User: How does a small protein grip a site that combines a strand edge, with backbone groups needing hydrogen bonds, and a neighbouring patch of greasy and charged side chains? The target is a PPM-type phosphatase domain-containing protein from Verrucomicrobiota.

Target sequence: MQARESSPSIAALKWLADTHPGRYRTRNEDAFVLMCFDTRELCYLGKQGHMASEGKHFLFAVSDGIGGGKGGGYASQSALRSLSSLISQTFHRAASSHEIPYEVLLRRFVEHMHQRLLGLSRSYEECHRMGATLTLGWIHHEQLRFAHLGDSRLFHLRGPEQCRQLSEDHTVAAQKVRQGILTPQQAKRDAASHVLTRSLGAGARPDEPQVGSLTLSPGDRLLFCTDGLTDTLSDYRIAKTLYDPPPYLEGLDPMQSLIREALDGSGRDNLTAILVDCLPGESL

Starting 64-residue minibinder: MKIEATSKNGLTRITIIDDDGKKTTKILDDEELKKVLYDISRKPNVESSEIYLEDGSKIVVADN

Structure prediction before any mutation:
């Protein structure tokens, strides 16, 4: 083994999570979940903490409810509640597998949540057309695998100049950009900028999720967030807030800083985020 | 808030103890239990709690 030449491994994860209804909404239709597990134990994590990563699986997700009325908040919570229930029943098999079929399982998780929302839509007229976004990350052995539907976002950051969006926006406006019909700037002003092309619960069969992966290194950060954050904050402002915050944010933790910046900018929508820091070990 | 739970025959007796020491007890099947645990995990001021399932696995609700 060439221990001296191997990249430093991730020894621990640190996380911060929060949700805020915004300045004008009376209800928060966002939901989030943080869990970790191994072969014998599942833990529902709190909104902040840190934990050694060796031998552990971490699941982080945000969901933005859609559908108007009371259905949106019910949708996002029901989706993540059903995911949590599925994980609670199956984590032994997942953690015990010699080779985990992450993409297959992520698609199965998406299908499970989709079917739960369809069931509710059929059972309750007030839940008709309810749906939710999903941005879900699974971290194990320095690998992130993720599944994504909608316009919530997943960012990967390695420094103030290295913030990139891993998730693809599933909106009509973003589709028009990919087709060459709109520039990115025109898409920001387009009437369909928040009209989703993919989500949980919208149709009889589930929409195809984006599934991807990334090898993580110490010092990496992941930000899962709903559009209440990103409607106000550009990638540049997110990175600046996290790495070079202005003096008026002094004393706030990174999550408090992001929420403050988003509320100061607009505050029109519900805001939810999970920030995950990949920490180095005590290696030399 | 503190949680105590025991599982038998596919049912779980869960007792939620608030800060004043008042207890609320529910009997839940597995599906109901997992939904309740998600909801509790999102509340403030939750003390770390451990729930042992009949298959020998453990579920933890961490401090919040």
């Amino acid at each position: 083994m060439q221990a001296r030449e191997s990249s430093p491994s991730i020894a621990a994860l640190k996380w911060l999570a929060d949700t805020h209804p915004g300045r004008y909404r009376t209800r928060n239709e966002d939901a989030f979940v943080l869990m970790c597990f191994d072969t014998r134990e599942l833990c529902y994590l709190g909104k902040q903490g840190h934990m050694a990563s060796e031998g552990k699986h971490f699941l982080f997700a945000v969901s933005d409810g859609i559908g108007g009325g009371k259905g949106g908040g019910y949708a996002s919570q029901s989706a993540l509640r059903s995911l949590s229930s599925l994980i609670s029943q199956t984590f032994h098999r997942a953690a015990s597998s010699h080779e985990i079929p992450y993409e297959v399982l992520l698609r199965r998780f998406v299908e499970h949540m989709h079917q739960r929302l369809l069931g509710l839509s059929r059972s309750y007229e007030e839940c008709h057309r309810m749906g939710a976004t999903l941005t879900l990350g699974w971290i194990h052995h320095e690998q992130l695998r993720f599944a994504h539907l909608g316009d919530s976002r997943l960012f990967h950051l390695r420094g103030p100049e290295q913030c990139r969006q891993l998730s693809e926006d599933h909106t009509v406006a973003a589709q028009k950009v990919r087709q060459g019909i709109l520039t990115p700037q025109q898409a920001k002003r387009d009437a369909a900028s928040h009209v989703l092309t993919r989500s949980l619960g919208a149709g009889a069969r589930p929409d195809e999720p984006q599934v991807g992966s990334l090898t993580l290194s110490p010092g990496d950060r992941l930000l899962f967030c709903t559009d209440g954050l990103t409607d106000t904050l550009s990638d540049y402002r997110i990175a600046k807030t996290l790495y070079d915050p202005p003096p008026y944010l002094e004393g706030l933790d990174p999550m408090q800083s992001l929420i403050r910046e988003a509320l100061d900018g607009s505050g029109r929508d519900n805001l939810t985020a999970i920030l995950v820091d990949c920490l180095p070990g005590e290696s030399l | 808030m503190k949680i105590e739970a025991t599982s038998k025959n596919g049912l779980t007796r869960i007792t939620i103890i608030d800060d004043d020491g008042k207890k609320t007890t529910k009997i839940l099947d597995d599906e109901e239990l997992k939904k309740v645990l998600y909801d509790i995990s999102r509340k403030p001021n939750v003390e770390s709690s451990e729930i042992y399932l009949e298959d020998g696995s453990k579920i933890v609700v961490a401090d919040n």

Reply: The binder pairs its fifth strand with that edge and lays its first helix alongside, against target Tyr44 and Arg81. All structures and binding effects here come from computation, not measurement.

User: Is the interaction likely to be reinforced by the binder swaps p.Asp39Thr/p.Arg42Trp/p.Val61Leu?

Reply: No, likely badly undermined. Binder Asp39 starts in a salt bridge with target Arg81, while binder Arg42 and Val61 only graze the surface. The mutant has no reliable modelled pose. Losing the charge pair may contribute, but the swaps cannot be separated.

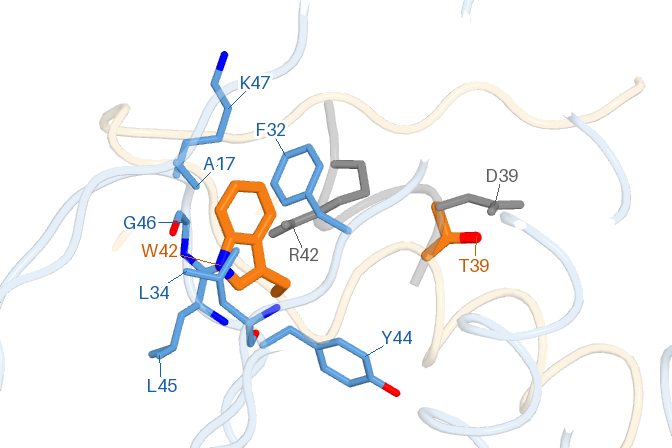
Swaps p.Asp39Thr/p.Arg42Trp on the starting pose near target Phe32 and Tyr44, with old side chains gray, new ones orange and target residues blue. Dashes in these pictures mark polar contacts in a single prediction; some don't hold up in repeat predictions, and the text doesn't count them.

User: Rate p.Asp39Ile/p.Arg42Tyr as a modification to the starting design.

Reply: Very harmful, most likely. Isoleucine cannot pair with target Arg81 either, and an aromatic ring may fit poorly beside target Phe32. Both are inferences, since this mutant's placement is uncertain.

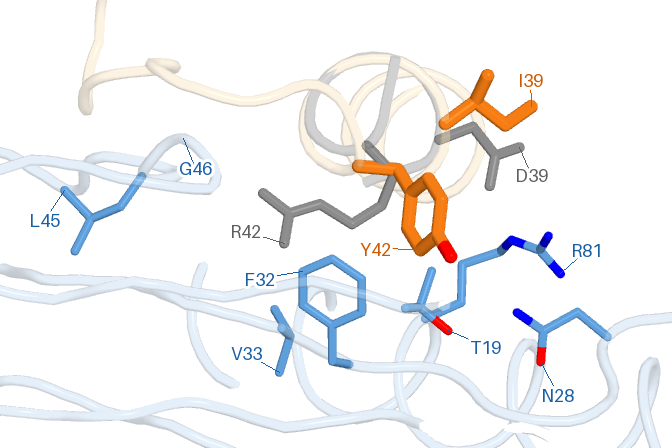
Swaps p.Asp39Ile/p.Arg42Tyr on the starting pose near target Phe32 and Arg81.

User: What's the verdict on p.Arg42Lys/p.Val60Leu/p.Ala62Gly?

Reply: Unfavourable, with much weaker predicted binding. Binder Val60 makes backbone hydrogen bonds with target Leu42 and Tyr44, and binder Ala62 continues the pairing. No trustworthy pose emerges afterwards. Leucine favours strands less than valine does, and glycine adds flexibility, so the pairing may loosen.

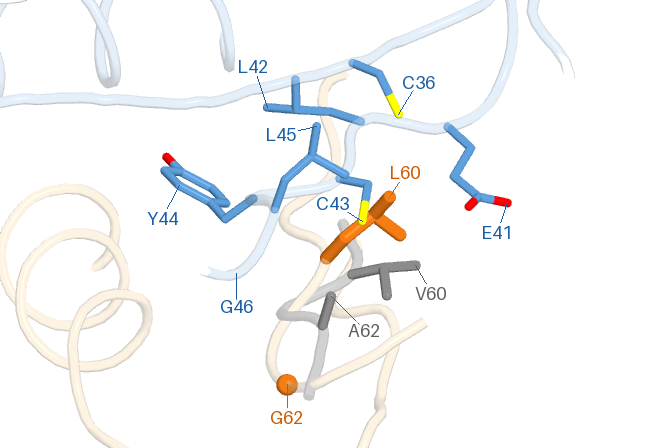
Swaps p.Val60Leu/p.Ala62Gly on the starting pose along target Glu41 to Gly46.

User: How would p.Tyr38Phe change the interaction?

Reply: It is predicted to weaken it. Binder Tyr38 nestles against target Val33, Leu80, Arg81 and Ser84 and hydrogen-bonds to the backbone of target Phe32. The mutant's pose is unresolved, but only the hydroxyl is removed, which suggests that this bond matters.

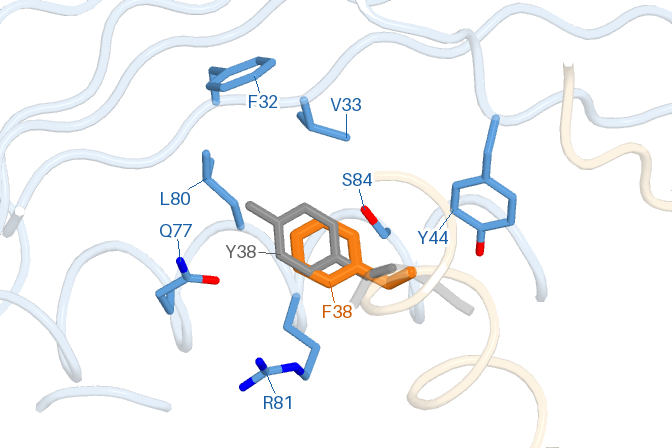
Swap p.Tyr38Phe among target Phe32, Val33, Leu80 and Arg81.

User: Tell me plainly whether p.Ser41Trp/p.Lys58Asn/p.Asp63Trp helps or harms binding.

Reply: Harms, severely, in the prediction. Binder Ser41 rests on target Tyr44, binder Lys58 pairs with the strand and forms a salt bridge with target Glu41, and binder Asp63 skims target Gly46. Tryptophan might crowd that tyrosine, but without a dependable pose the cause stays open.

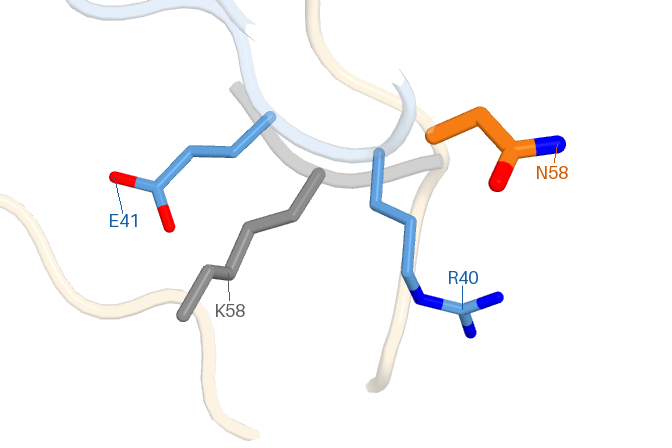
Swap p.Lys58Asn on the starting pose beside target Arg40 and Glu41.

User: Is the interaction likely to be reinforced by p.Ser57Glu/p.Lys58Tyr?

Reply: No, likely greatly undermined. Binder Ser57 hydrogen-bonds to target His92, next to where binder Lys58 begins the strand pairing. Glutamate and tyrosine may be too bulky for this corner, though their contacts cannot be assigned.

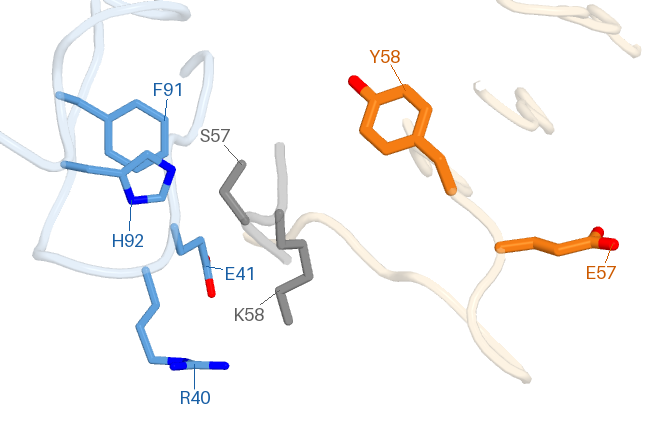
Swaps p.Ser57Glu/p.Lys58Tyr on the starting pose near target Arg40, Glu41 and His92.

User: Rate p.Leu37Phe/p.Val60Asn for its effect on binding.

Reply: Very harmful, most likely. Binder Leu37 leans on target Tyr44, and binder Val60 on target Glu41 and Cys43. The mutant finds no convincing placement. A rigid ring could crowd the tyrosine, while polar asparagine is a poor strand former.

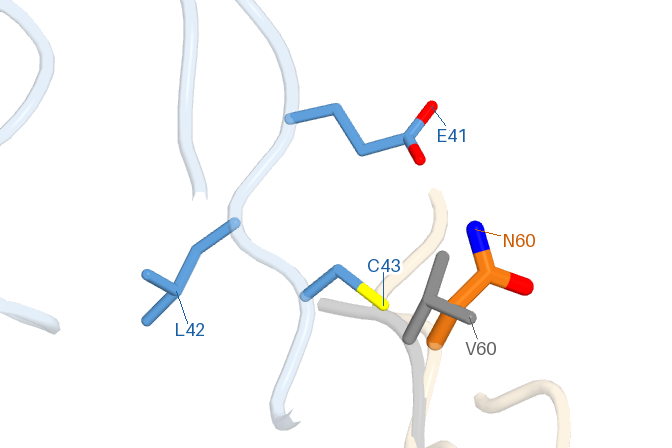
Swap p.Val60Asn on the starting pose against target Glu41, Leu42 and Cys43.

User: What's the verdict on p.Lys35Ala/p.Asn64Thr?

Reply: Favourable: predicted binding improves, and this mutant replaces the start as the running best. Binder Lys35 lies near the like charge of target Arg116. Alanine removes that charge while still touching target Arg81. Binder Thr64 gives up asparagine's hydrogen bond to the backbone of target Lys47.

Elsewhere, the backbone of binder Lys34 gains a hydrogen bond to target Tyr44, while binder Lys34 and Tyr38 lose contact with target Gln89 and Ser84, respectively. Relieved repulsion is a plausible explanation, although neither swap is tested alone.

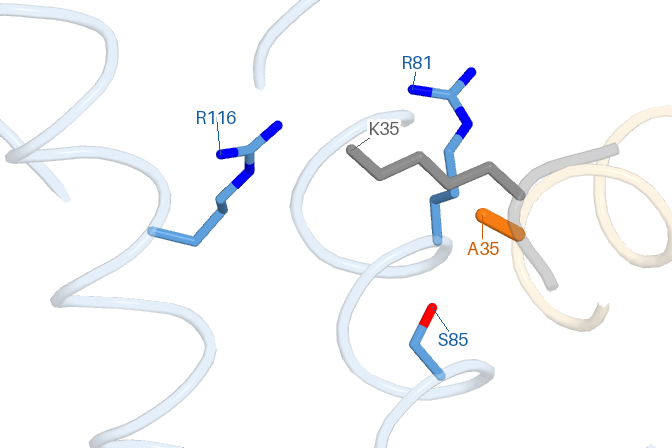
Swap p.Lys35Ala near target Arg81, Ser85 and Arg116.

User: How would p.Lys34Gln/p.Ser41Phe/p.Val60Phe change the running best's interaction?

Reply: It is expected to weaken it sharply. Binder Lys34 lies against target Leu42, Ser84, Ser85 and Ser88, while binder Ser41 and Val60 sit against the target strand. Two phenylalanines may overfill those spaces, but no clear pose is available to show it.

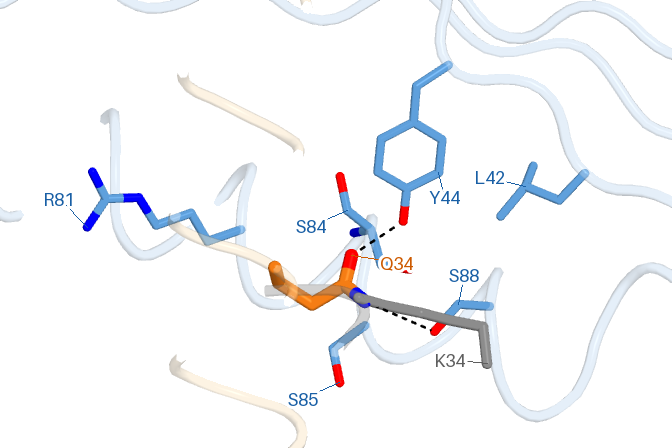
Swap p.Lys34Gln near target Tyr44, Ser84, Ser85 and Ser88.

User: Tell me plainly whether p.Ile59Glu/p.Ala62Ser helps or harms.

Reply: Harms, by a large predicted margin. Binder Ile59 presses on target Tyr44, and binder Ala62 pairs with that residue's backbone. The new contacts are uncertain, but putting a carboxylate into a hydrophobic contact is probably costly.

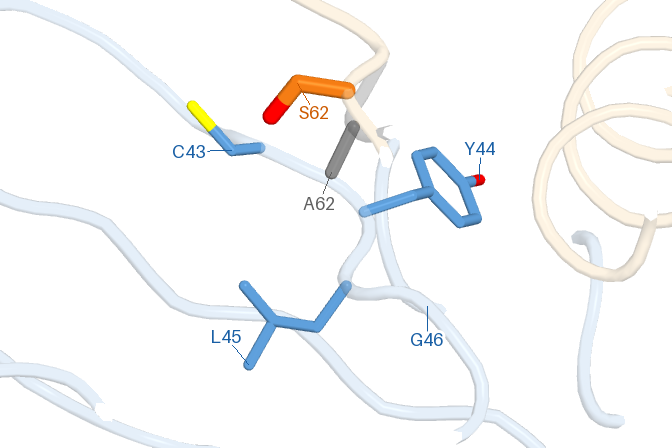
Swap p.Ala62Ser beside target Cys43, Tyr44 and Leu45.

User: Is the interaction likely to be reinforced by p.Glu31Tyr/p.Ser57Trp/p.Ile59His?

Reply: No, likely heavily undermined. Binder position 31 trades a backbone hydrogen bond to target Ser85 for contact with target Arg116. Binder Trp57 spreads over target Asp38 to Leu42, Ile87 and Ser88, where the running best's serine touches target Arg40. Binder His59 keeps isoleucine's contact with target Tyr44 and adds a hydrogen bond, while binder Lys34 loses its own bond to that tyrosine. These contacts do not readily explain so large a drop: touching more surface is no guarantee of a better design.

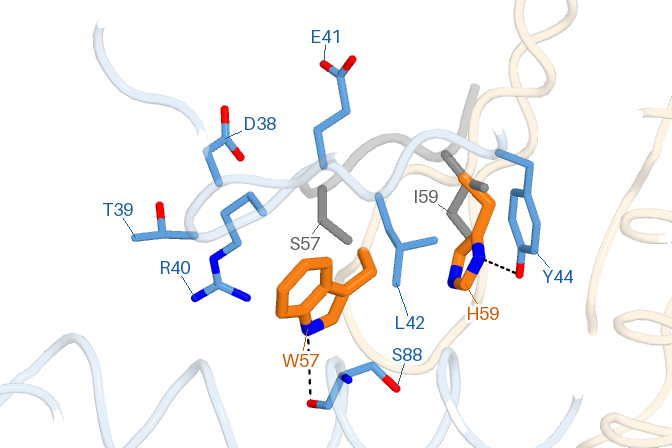
Swaps p.Ser57Trp/p.Ile59His near target Arg40, Leu42, Tyr44 and Ser88.

User: Rate p.Leu37Lys/p.Ile59Val as a modification.

Reply: Very harmful, most likely. Both original side chains give target Tyr44 hydrophobic cover. One swap adds charge and the other trims a carbon, which may spoil that cover, although the mutant cannot be placed reliably.

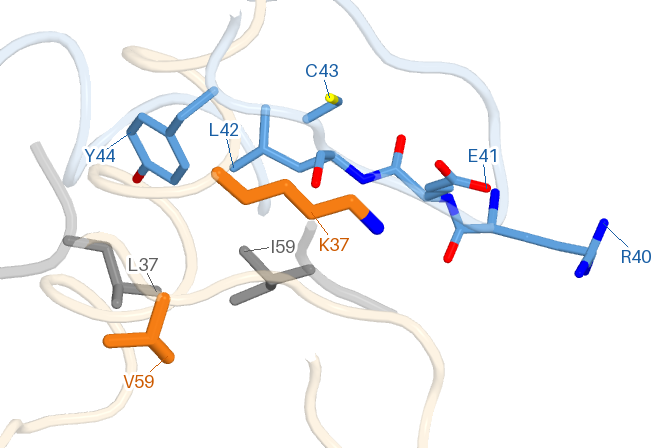
Swaps p.Leu37Lys/p.Ile59Val on the running best's pose along target Arg40 to Tyr44.

User: What's the verdict on p.Lys34His?

Reply: Favourable: modelled binding improves, making this the running best. Like lysine, binder His34 touches target Ser85 and Ser88 and hydrogen-bonds to target Tyr44 and Ser88. It drops the contacts with target Leu42 and Ser84 but now packs against the tyrosine, while binder Ala62 slips off target Leu45. This swap alone earns the gain, perhaps because a compact polar ring suits these hydroxyl-bearing neighbours better than a flexible charged chain.

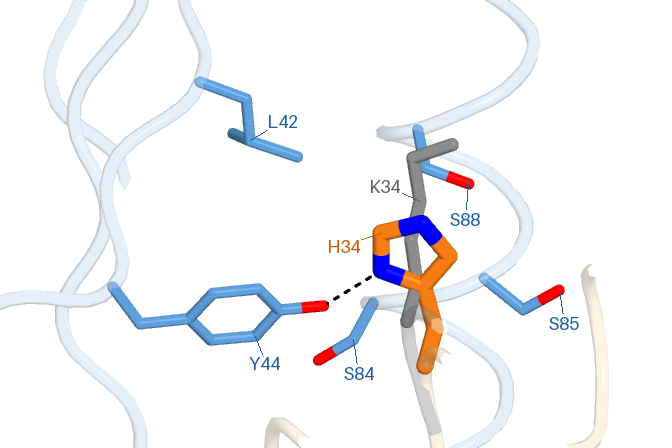
Swap p.Lys34His among target Tyr44, Ser85 and Ser88.

User: How would p.Lys58Thr/p.Ala62Gln/p.Thr64Asn change the interaction?

Reply: It is predicted to strengthen it, and all three swaps carry forward. Binder Thr58 loses the salt bridge to target Glu41 but keeps the backbone pairing with target Arg40 and Leu42, as befits a good strand former. Binder Gln62 stays paired with target Tyr44, adds packing against target Cys43 and Leu45, and hydrogen-bonds to the backbone of target Gly46. Restored binder Asn64 regains its bond to target Lys47. The additions plausibly outweigh the lost charge pair, though no single swap can take the credit.

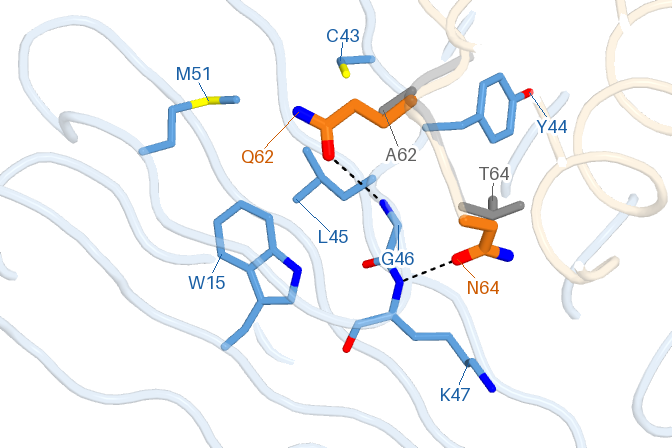
Swaps p.Ala62Gln/p.Thr64Asn near target Cys43, Leu45, Gly46 and Lys47.

User: Which design is best overall?

Reply: That last mutant, predicted to bind far better than the start. Its net changes are p.Lys34His/p.Lys35Ala/p.Lys58Thr/p.Ala62Gln.

Final sequence: MKIEATSKNGLTRITIIDDDGKKTTKILDDEELHAVLYDISRKPNVESSEIYLEDGSTIVVQDN

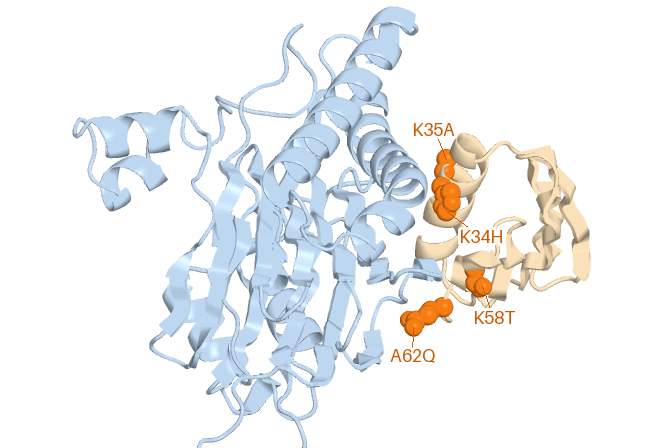
The final complex, with the target pale blue, the binder pale orange and side chains that differ from the start as orange spheres.

User: What does this target want from a binder?

Reply: The predictions favour a strand paired with target Arg40, Leu42 and Tyr44 through binder positions 58, 60 and 62. Beta-branched Thr58 and Val60 suit it, with small polar Ser57 at one end and the amides of Gln62 and Asn64 reaching the target's loop backbone at the other.

They also favour surrounding target Tyr44 with the binder's aliphatic Leu37 and Ile59, small Ser41 and hydrogen-bonding His34 ring. The binder helix should keep Tyr38's hydroxyl for the backbone of target Phe32, acidic Asp39 for target Arg81, and a small neutral residue at 35, near target Arg116.

They disfavour charge at binder positions 37 and 59, bulky rings at 41, 42 and 57, and larger or polar replacements for Val60. Those warnings come from combined swaps, so they are less certain than the preferences for His34 and Tyr38.